The starting design is an 88-residue minibinder that rests its second and third helices against a SUKH-3 immunity protein from a Micromonosporaceae toxin-antitoxin system. All structures and binding outcomes here are computed, and none has been measured.

Target: MGFGYKTSWIAVRDGAAAEVATALGLGQVVPMSWDEGTDRAYDQGVYVSAPVSGWVLAHGRDLGLDGDHADFLPRLADLSRALGEVCFFGTHRVSEYHAWALCRDGHVRRAYCIGDGQVHQFHGPVSEIEQALGVGTMPFPDDPGALGDSEWSAWWAAAPSEDHVMLVAGAWSLNPLDIHDVPDPGLYASARRVG

Starting binder: SKEKEKRIKELQDEIEDLVENSDEVDEEWKEDGRALLKIARRVAKGLFPVQVYERSLRHFLDDYGGGTKPSEIELNKAAIELLEVLKQ

In silico complex, binder last:
């Protein structure tokens, strides 16, 4: 069973599930299959996969990374200092939330986040996949009150969709909708670590 | 314009009551309904263009528009009418 819609996740290059769980500050982990862990993580907690094609994926309601928060890029950069190369992806289409970021060794290489009709993150040069798809290329307008209906319609016609998040994920790491059966168990935590 | 503002407020209040007080629907529906209402309020205040609410509503209806529970039906009706009023 794949994942990706209505959730957020990170992809860690060449990681190990235990190292990722520790870096995320997760509480007690238990081994869990991909299917059970993915299903539970949509409801509560975080599932951290075994390596899939050289990537460890961590997702769930308690991931604790939100692209519209002021501490998002500092936290993601800190994760990449511990883990090397870390990608973040997130989407919730009803709130018009779509986000992707790439951090490496403590540095933000690229970040984009739109949410609630605002661009919250616009950092680094627009990547090749973003240019090819025509998304993530513009910050929020400097003077939104000056735009007429046709200008707004054109701007929103170029806004990303949830499927664009999957395509960016596929270009930078893995498209999680394409992952079906991961035979090695990952780690599940029902909560973040208590102090 | 006062009539429009009054109707917008009535519809927002109806949607809020449905998402907060319905016990026949799951929390995911309530979360998405709250997200929809948040965008509608920002459009009504002139912070966002109506196209933002229209797109969000389309996605909500794609996910929940086929629901047959009373709260789902009433929210769909209210949210659709709110779009019509916001476009006036």
């Amino acid at each position: 069973m794949g994942f990706g819609y209505k959730t957020s996740w990170i992809a860690v290059r060449d990681g190990a599930a235990a190292e990722v769980a520790t870096a995320l500050g997760l509480g007690q982990v238990v081994p869990m299959s991909w299917d059970e862990g993915t299903d539970r993580a949509y409801d509560q907690g975080v599932y951290v996969s075994a390596p899939v094609s050289g990537w460890v994926l961590a997702h769930g309601r308690d991931l604790g990374l939100d692209g519209d928060h002021a501490d998002f890029l500092p936290r993601l950069a800190d994760l990449s200092r511990a883990l090397g190369e870390v990608c973040f992806f997130g989407t919730h289409r009803v709130s018009e939330y779509h986000a992707w970021a790439l951090c490496r060794d403590g540095h933000v290489r690229r970040a984009y986040c739109i949410g609630d009709g605002q661009v919250h993150q616009f950092h680094g040069p627009v990547s090749e996949i973003e240019q090819a798809l025509g998304v993530g290329t513009m910050p929020f307008p400097d003077d939104p009150g000056a735009l007429g209906d046709s200008e707004w319609s054109a701007w929103w016609a170029a806004a990303p969709s949830e499927d664009h998040v999957m395509l960016v994920a596929g270009a930078w790491s893995l498209n999680p909708l394409d992952i079906h059966d991961v035979p090695d168990p990952g780690l599940y935590a029902s909560a973040r670590r208590v102090g | 314009s006062k009539e429009k503002e009054k109707r917008i407020k009535e519809l927002q209040d109806e949607i809020e009551d449905l998402v907060e007080n319905s016990d026949e629907v799951d929390e995911e529906w309530k979360e998405d309904g709250r997200a929809l209402l948040k965008i509608a309020r920002r459009v009504a205040k002139g912070l966002f263009p109506v196209q933002v609410y229209e797109r969000s509503l389309r996605h909500f209806l794609d996910d929940y528009g086929g629901g047959t529970k009373p709260s789902e039906i009433e929210l769909n009706k209210a949210a659709i009418e709110l779009l019509e009023v916001l476009k006036q």

The binder's A35, I39, H59 and F60 gather around target V94 and S95. Its acidic E28, D32 and D63 pair with target K6, while its R55 pairs with target E96. In the loop between the helices, F48 lies against target D116 and G117, and P49 against target W152. Each variant below alters the current lead and is compared with it.

What does A35T do in helix 2? It brings a large predicted loss. Alanine sits against target S95, and threonine also reaches target V94, while binder Y64 loses its hydrogen bond to target K6. The branched side chain may be too bulky for this spot.

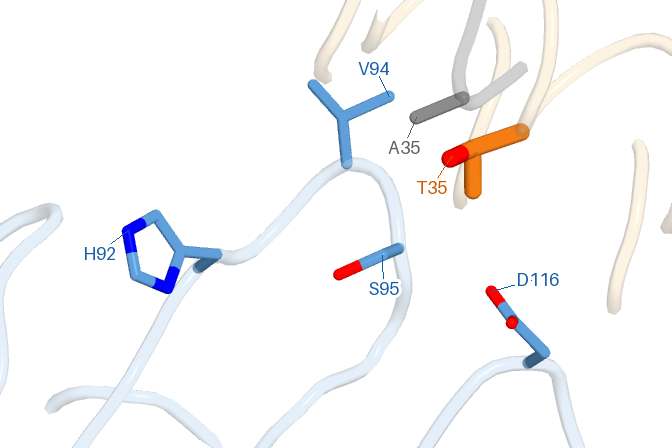
A35T near target V94 and S95, with the old side chain in gray, the new one in orange and target residues in blue. Dashes in these pictures mark polar contacts in a single prediction; the discussion ignores those that don't recur across predictions.

How does K69E, in the loop after helix 3, fare? The predicted effect is positive, and this variant becomes the current lead. Neither residue keeps contact with the target, although binder Q51 now settles against target W156. The charge reversal may act indirectly, but the contacts don't show how.

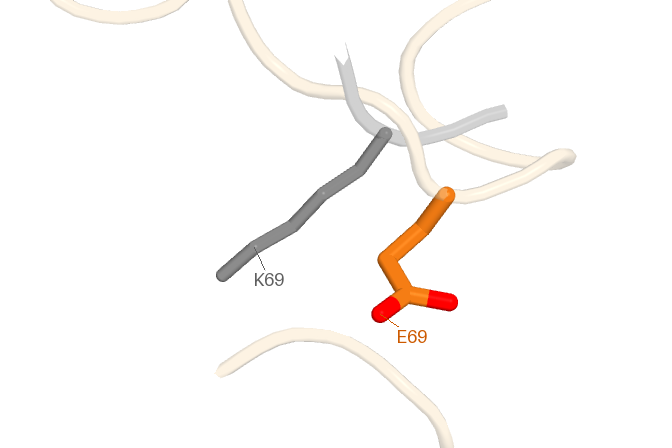
K69E, with no target residue close enough to draw.

What happens with D32F in helix 2? It is expected to hurt badly. Aspartate forms a salt bridge with target K6, hydrogen-bonds to target H92 and touches target V94. With phenylalanine, the binder has no reliable predicted placement, perhaps because a bulky ring cannot supply that polar bonding.

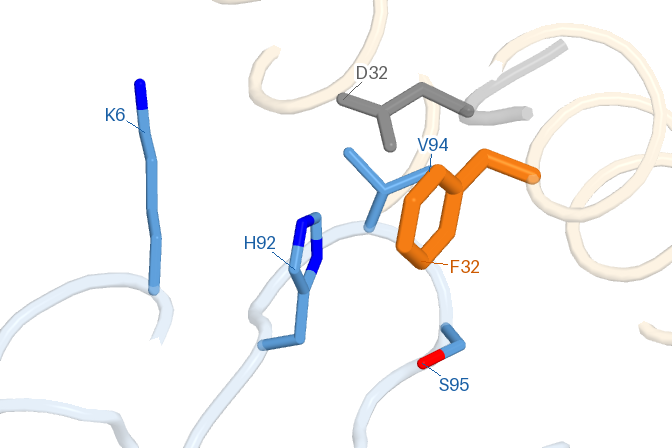
D32F beside target K6, H92 and V94.

And D32S together with R55T in helix 3? This variant is a poorer predicted binder. Serine gives up the bonds to target K6 and H92 and only grazes target V94. Threonine hydrogen-bonds to target W156, but lacks arginine's salt bridge to target E96 and its bond to the target P160 backbone. Either swap could be responsible.

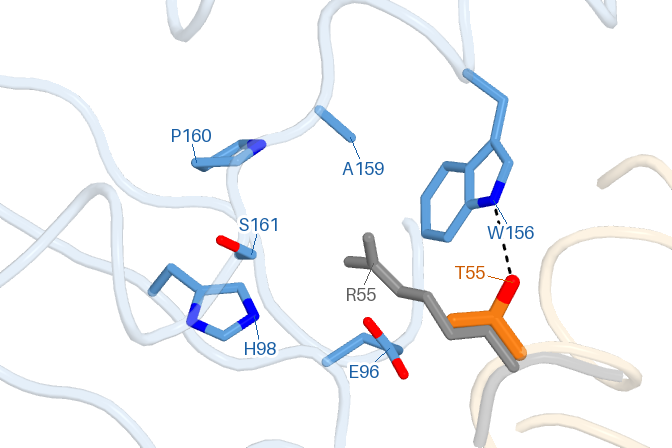
R55T among target E96, W156 and P160.

How do R42I in helix 2 and F60Y in helix 3 combine? The predicted effect is strongly negative. Position 42 only brushes the target before and after, and tyrosine meets target V94 as phenylalanine does. Elsewhere, packing slips at binder D32, I39 and Q51, but neither swap can be singled out.

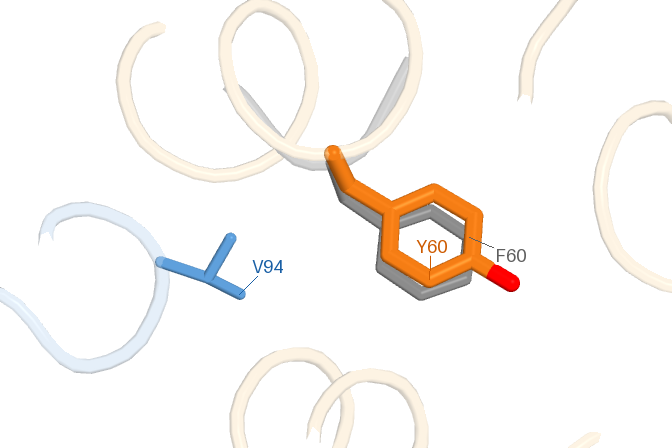
F60Y next to target V94.

What about L47V in the connecting loop? It gives a predicted loss. Leucine skims target F140, P144 and W152, whereas the shorter valine no longer reaches W152, and binder Q51 comes off target W156. Even light contacts may help position this loop.

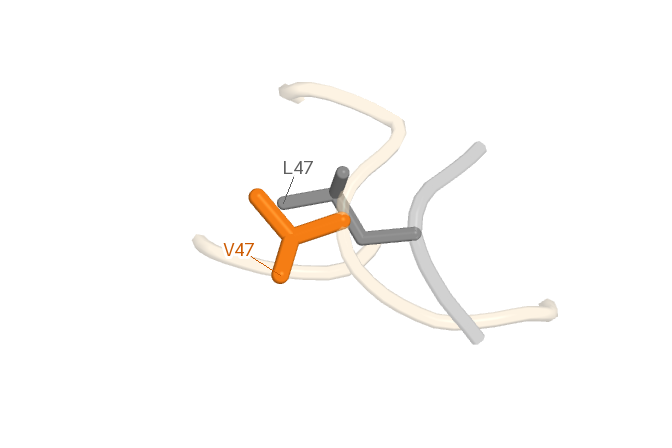
L47V, with no target residue near enough to be shown.

What does Q51E do early in helix 3? The variant is a much poorer predicted binder. Glutamine lies against target W156, while glutamate holds no lasting contact here, and binder I39 loses touch with target E96. In this setting, the charged side chain seems less able to stay against the ring.

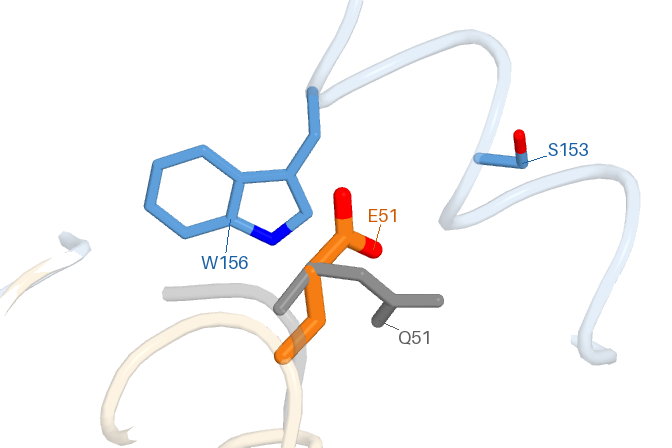
Q51E near target S153 and W156.

How does D63Q play out farther along that helix? The predicted loss is large. Aspartate's salt bridge to target R93 gives way to a glutamine hydrogen bond with target K6. A neutral amide is probably a weak substitute for an acid between these positive side chains.

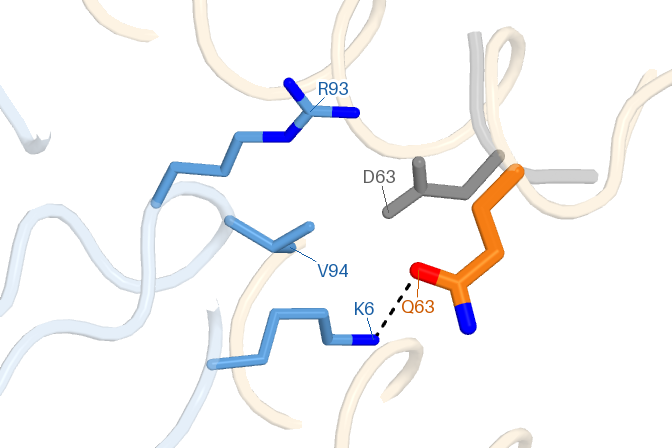
D63Q beside target K6 and R93.

What comes of pairing I39M in helix 2 with R55M? Together they are expected to hurt considerably. M39 keeps isoleucine's contacts with target E96 and D116 but loses target S95. M55 still touches target W156, yet forfeits arginine's bonds to target E96 and P160. Lost packing and lost charge could each contribute.

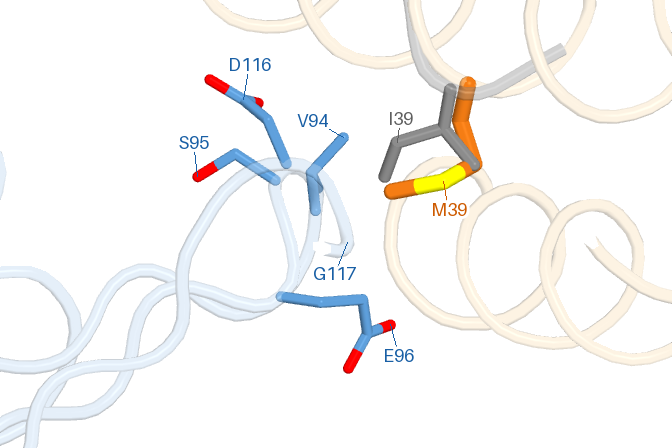
I39M among target S95, E96 and D116.

And if Q51E is paired with D63L? The result is a large predicted loss, with no dependable arrangement of the complex to inspect. Leucine cannot form aspartate's salt bridge to target R93, but Q51E alone already fares badly in this lead, so leucine's share is unclear.

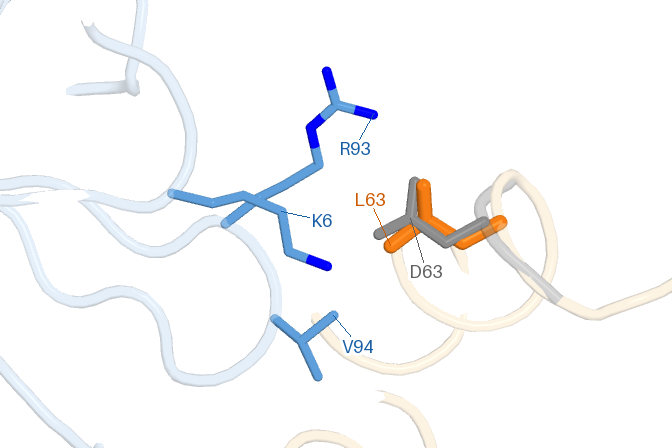
D63L near target K6 and R93.

What about Q51E with the loop swap F48S? This brings a large predicted gain and becomes the current lead, with K69E retained. Phenylalanine lies against target D116, G117 and F140, whereas the small serine tucks against G117 and hydrogen-bonds to its backbone. E51 now stays on target W156, binder P49 reaches target W155, and binder R42 packs against target D116 and Q118. Meanwhile, binder E28, D32 and Y64 lose their bonds to target K6.

Since Q51E alone is a predicted loss, F48S makes the difference between those two variants, plausibly by letting the loop sit closer. F48S is not tried alone, so whether glutamate adds anything is unknown.

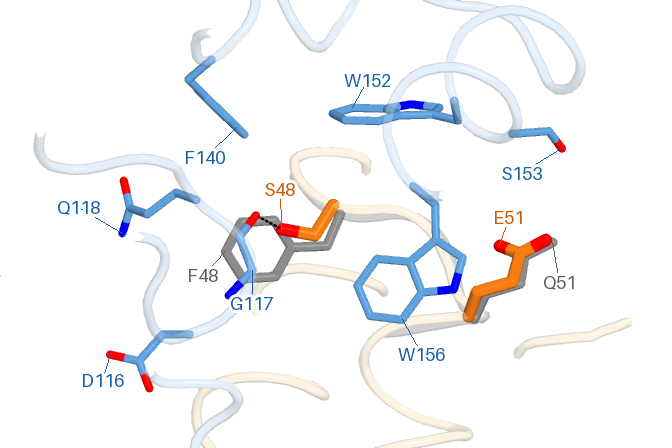
F48S and Q51E with target G117, F140, W152 and W156.

How do E51Y and F60R fare in helix 3? They make a far poorer predicted binder. Tyrosine keeps the contact with target W156 and adds a hydrogen bond to target S153, while arginine still touches target V94. The contacts offer little explanation, though a charge may suit that valine less well than phenylalanine's nonpolar ring.

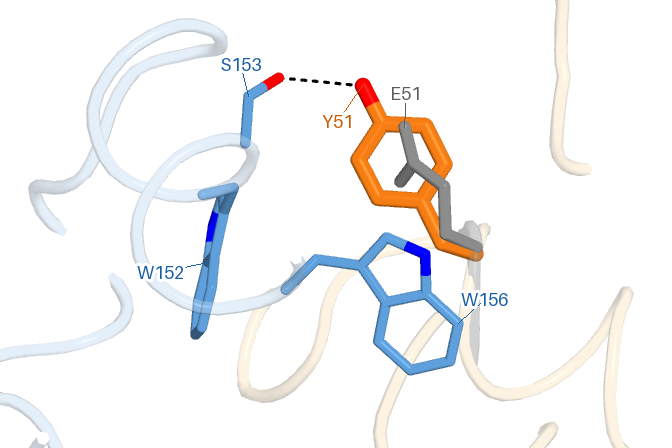
E51Y near target S153 and W156.

What follows from S48T plus V52A in helix 3? Predicted binding is about the same, and the current lead stays. Threonine preserves the hydrogen bond to the target G117 backbone. Alanine keeps valine's contact with target W156 but loses target E96 and G117. New hydrogen bonds, from binder R42 to target Q118 and binder E51 to target S153, may compensate.

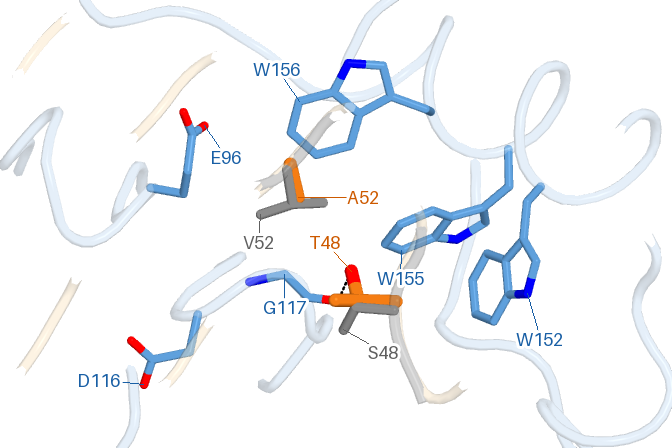
S48T and V52A around target E96, G117 and W156.

How does D32S do alongside P49W? The predicted effect is sharply negative. Serine again lacks the hydrogen bond to target H92. Proline nestles against target W152 and W155, but tryptophan meets target F140 instead, and binder S48 loses its hold on target G117. The large ring may displace the loop, though the two swaps cannot be separated.

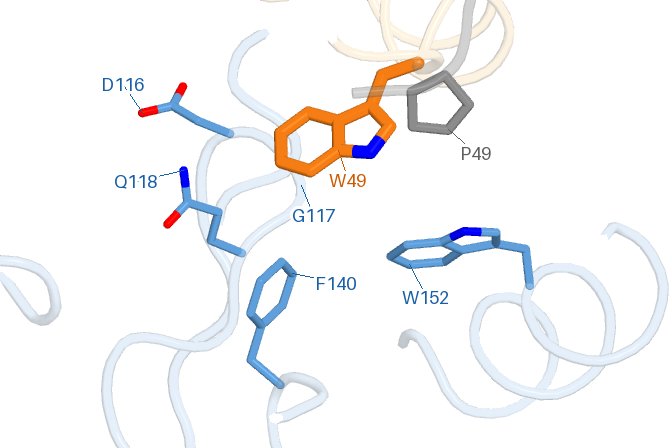
P49W near target G117, F140 and W152, with the old binder laid onto the new pose.

And P49G with F60V? This pair is expected to hurt a great deal. Glycine makes only glancing contact with target W152 and W156, and gives up proline's rigidity. Valine still meets target V94, but neighboring binder H59 no longer does. Either side chain may be too small for its place.

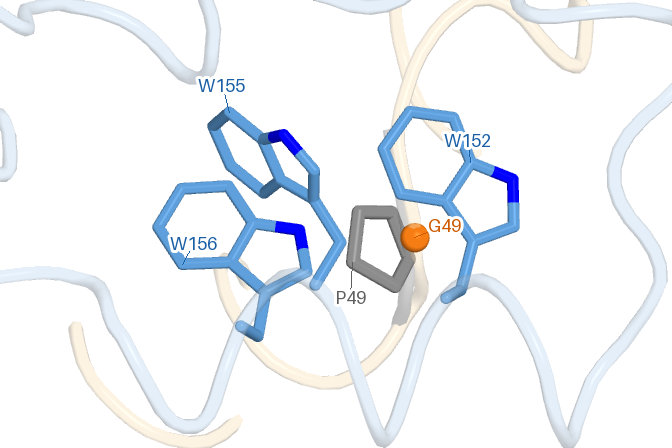
P49G beside target W152, W155 and W156.

What does R55V do on its own? It produces a predicted loss. Valine still touches target E96 and W156, but loses the salt bridge to E96, the bond to the target P160 backbone and the contact with target S161. As with threonine and methionine here, binder H59 picks up a hydrogen bond to E96, which apparently cannot replace arginine's charge and reach.

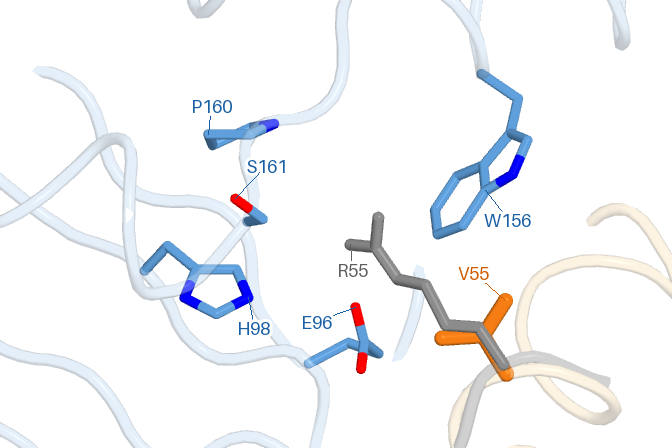
R55V among target E96, W156, P160 and S161.

What about D26S, in the loop before helix 2? The predicted effect is neutral, and the swap is not kept. Neither aspartate nor serine holds a contact with the target, which fits the lack of change.

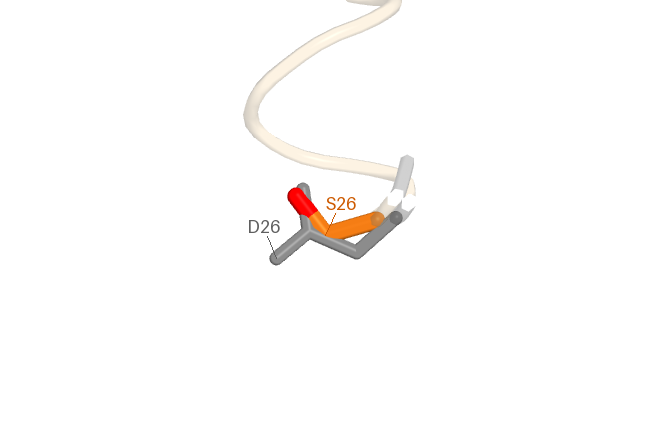
D26S, with no target residue within drawing range.

The best design overall carries F48S, Q51E and K69E. It is a far better predicted binder than the start, and its interface is modelled with confidence.

Final binder: SKEKEKRIKELQDEIEDLVENSDEVDEEWKEDGRALLKIARRVAKGLSPVEVYERSLRHFLDDYGGGTEPSEIELNKAAIELLEVLKQ

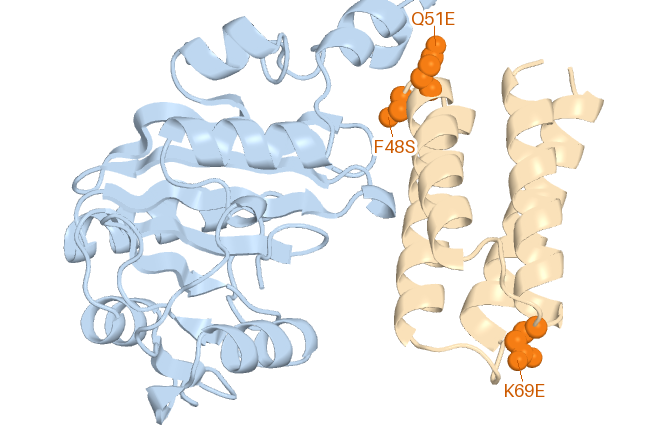
The final complex, with the target in pale blue, the binder in pale orange and side chains that differ from the start as orange spheres.

So what does this target want? The predictions favor a small hydroxyl-bearing residue at binder position 48, bonded to the target G117 backbone, with P49 against target W152 and W155 and leucine at 47. They favor keeping D32 for target H92, D63 for target K6 and R93, and the long, positive R55 for target E96 and P160. Binder K38 and R42 engage target D116. Around target V94 and S95, they favor a small A35 and the nonpolar I39 and F60, though the latter two are changed only alongside other swaps. Away from the interface, glutamate is preferred to lysine at 69.

The predictions argue against extra bulk at 32 or 35, neutral replacements at 32, 55 or 63, and E51 while phenylalanine remains at 48. They also suggest judging swaps in context, since a new hydrogen bond can accompany a predicted loss, and a swap expected to hurt alone can belong to the best combination.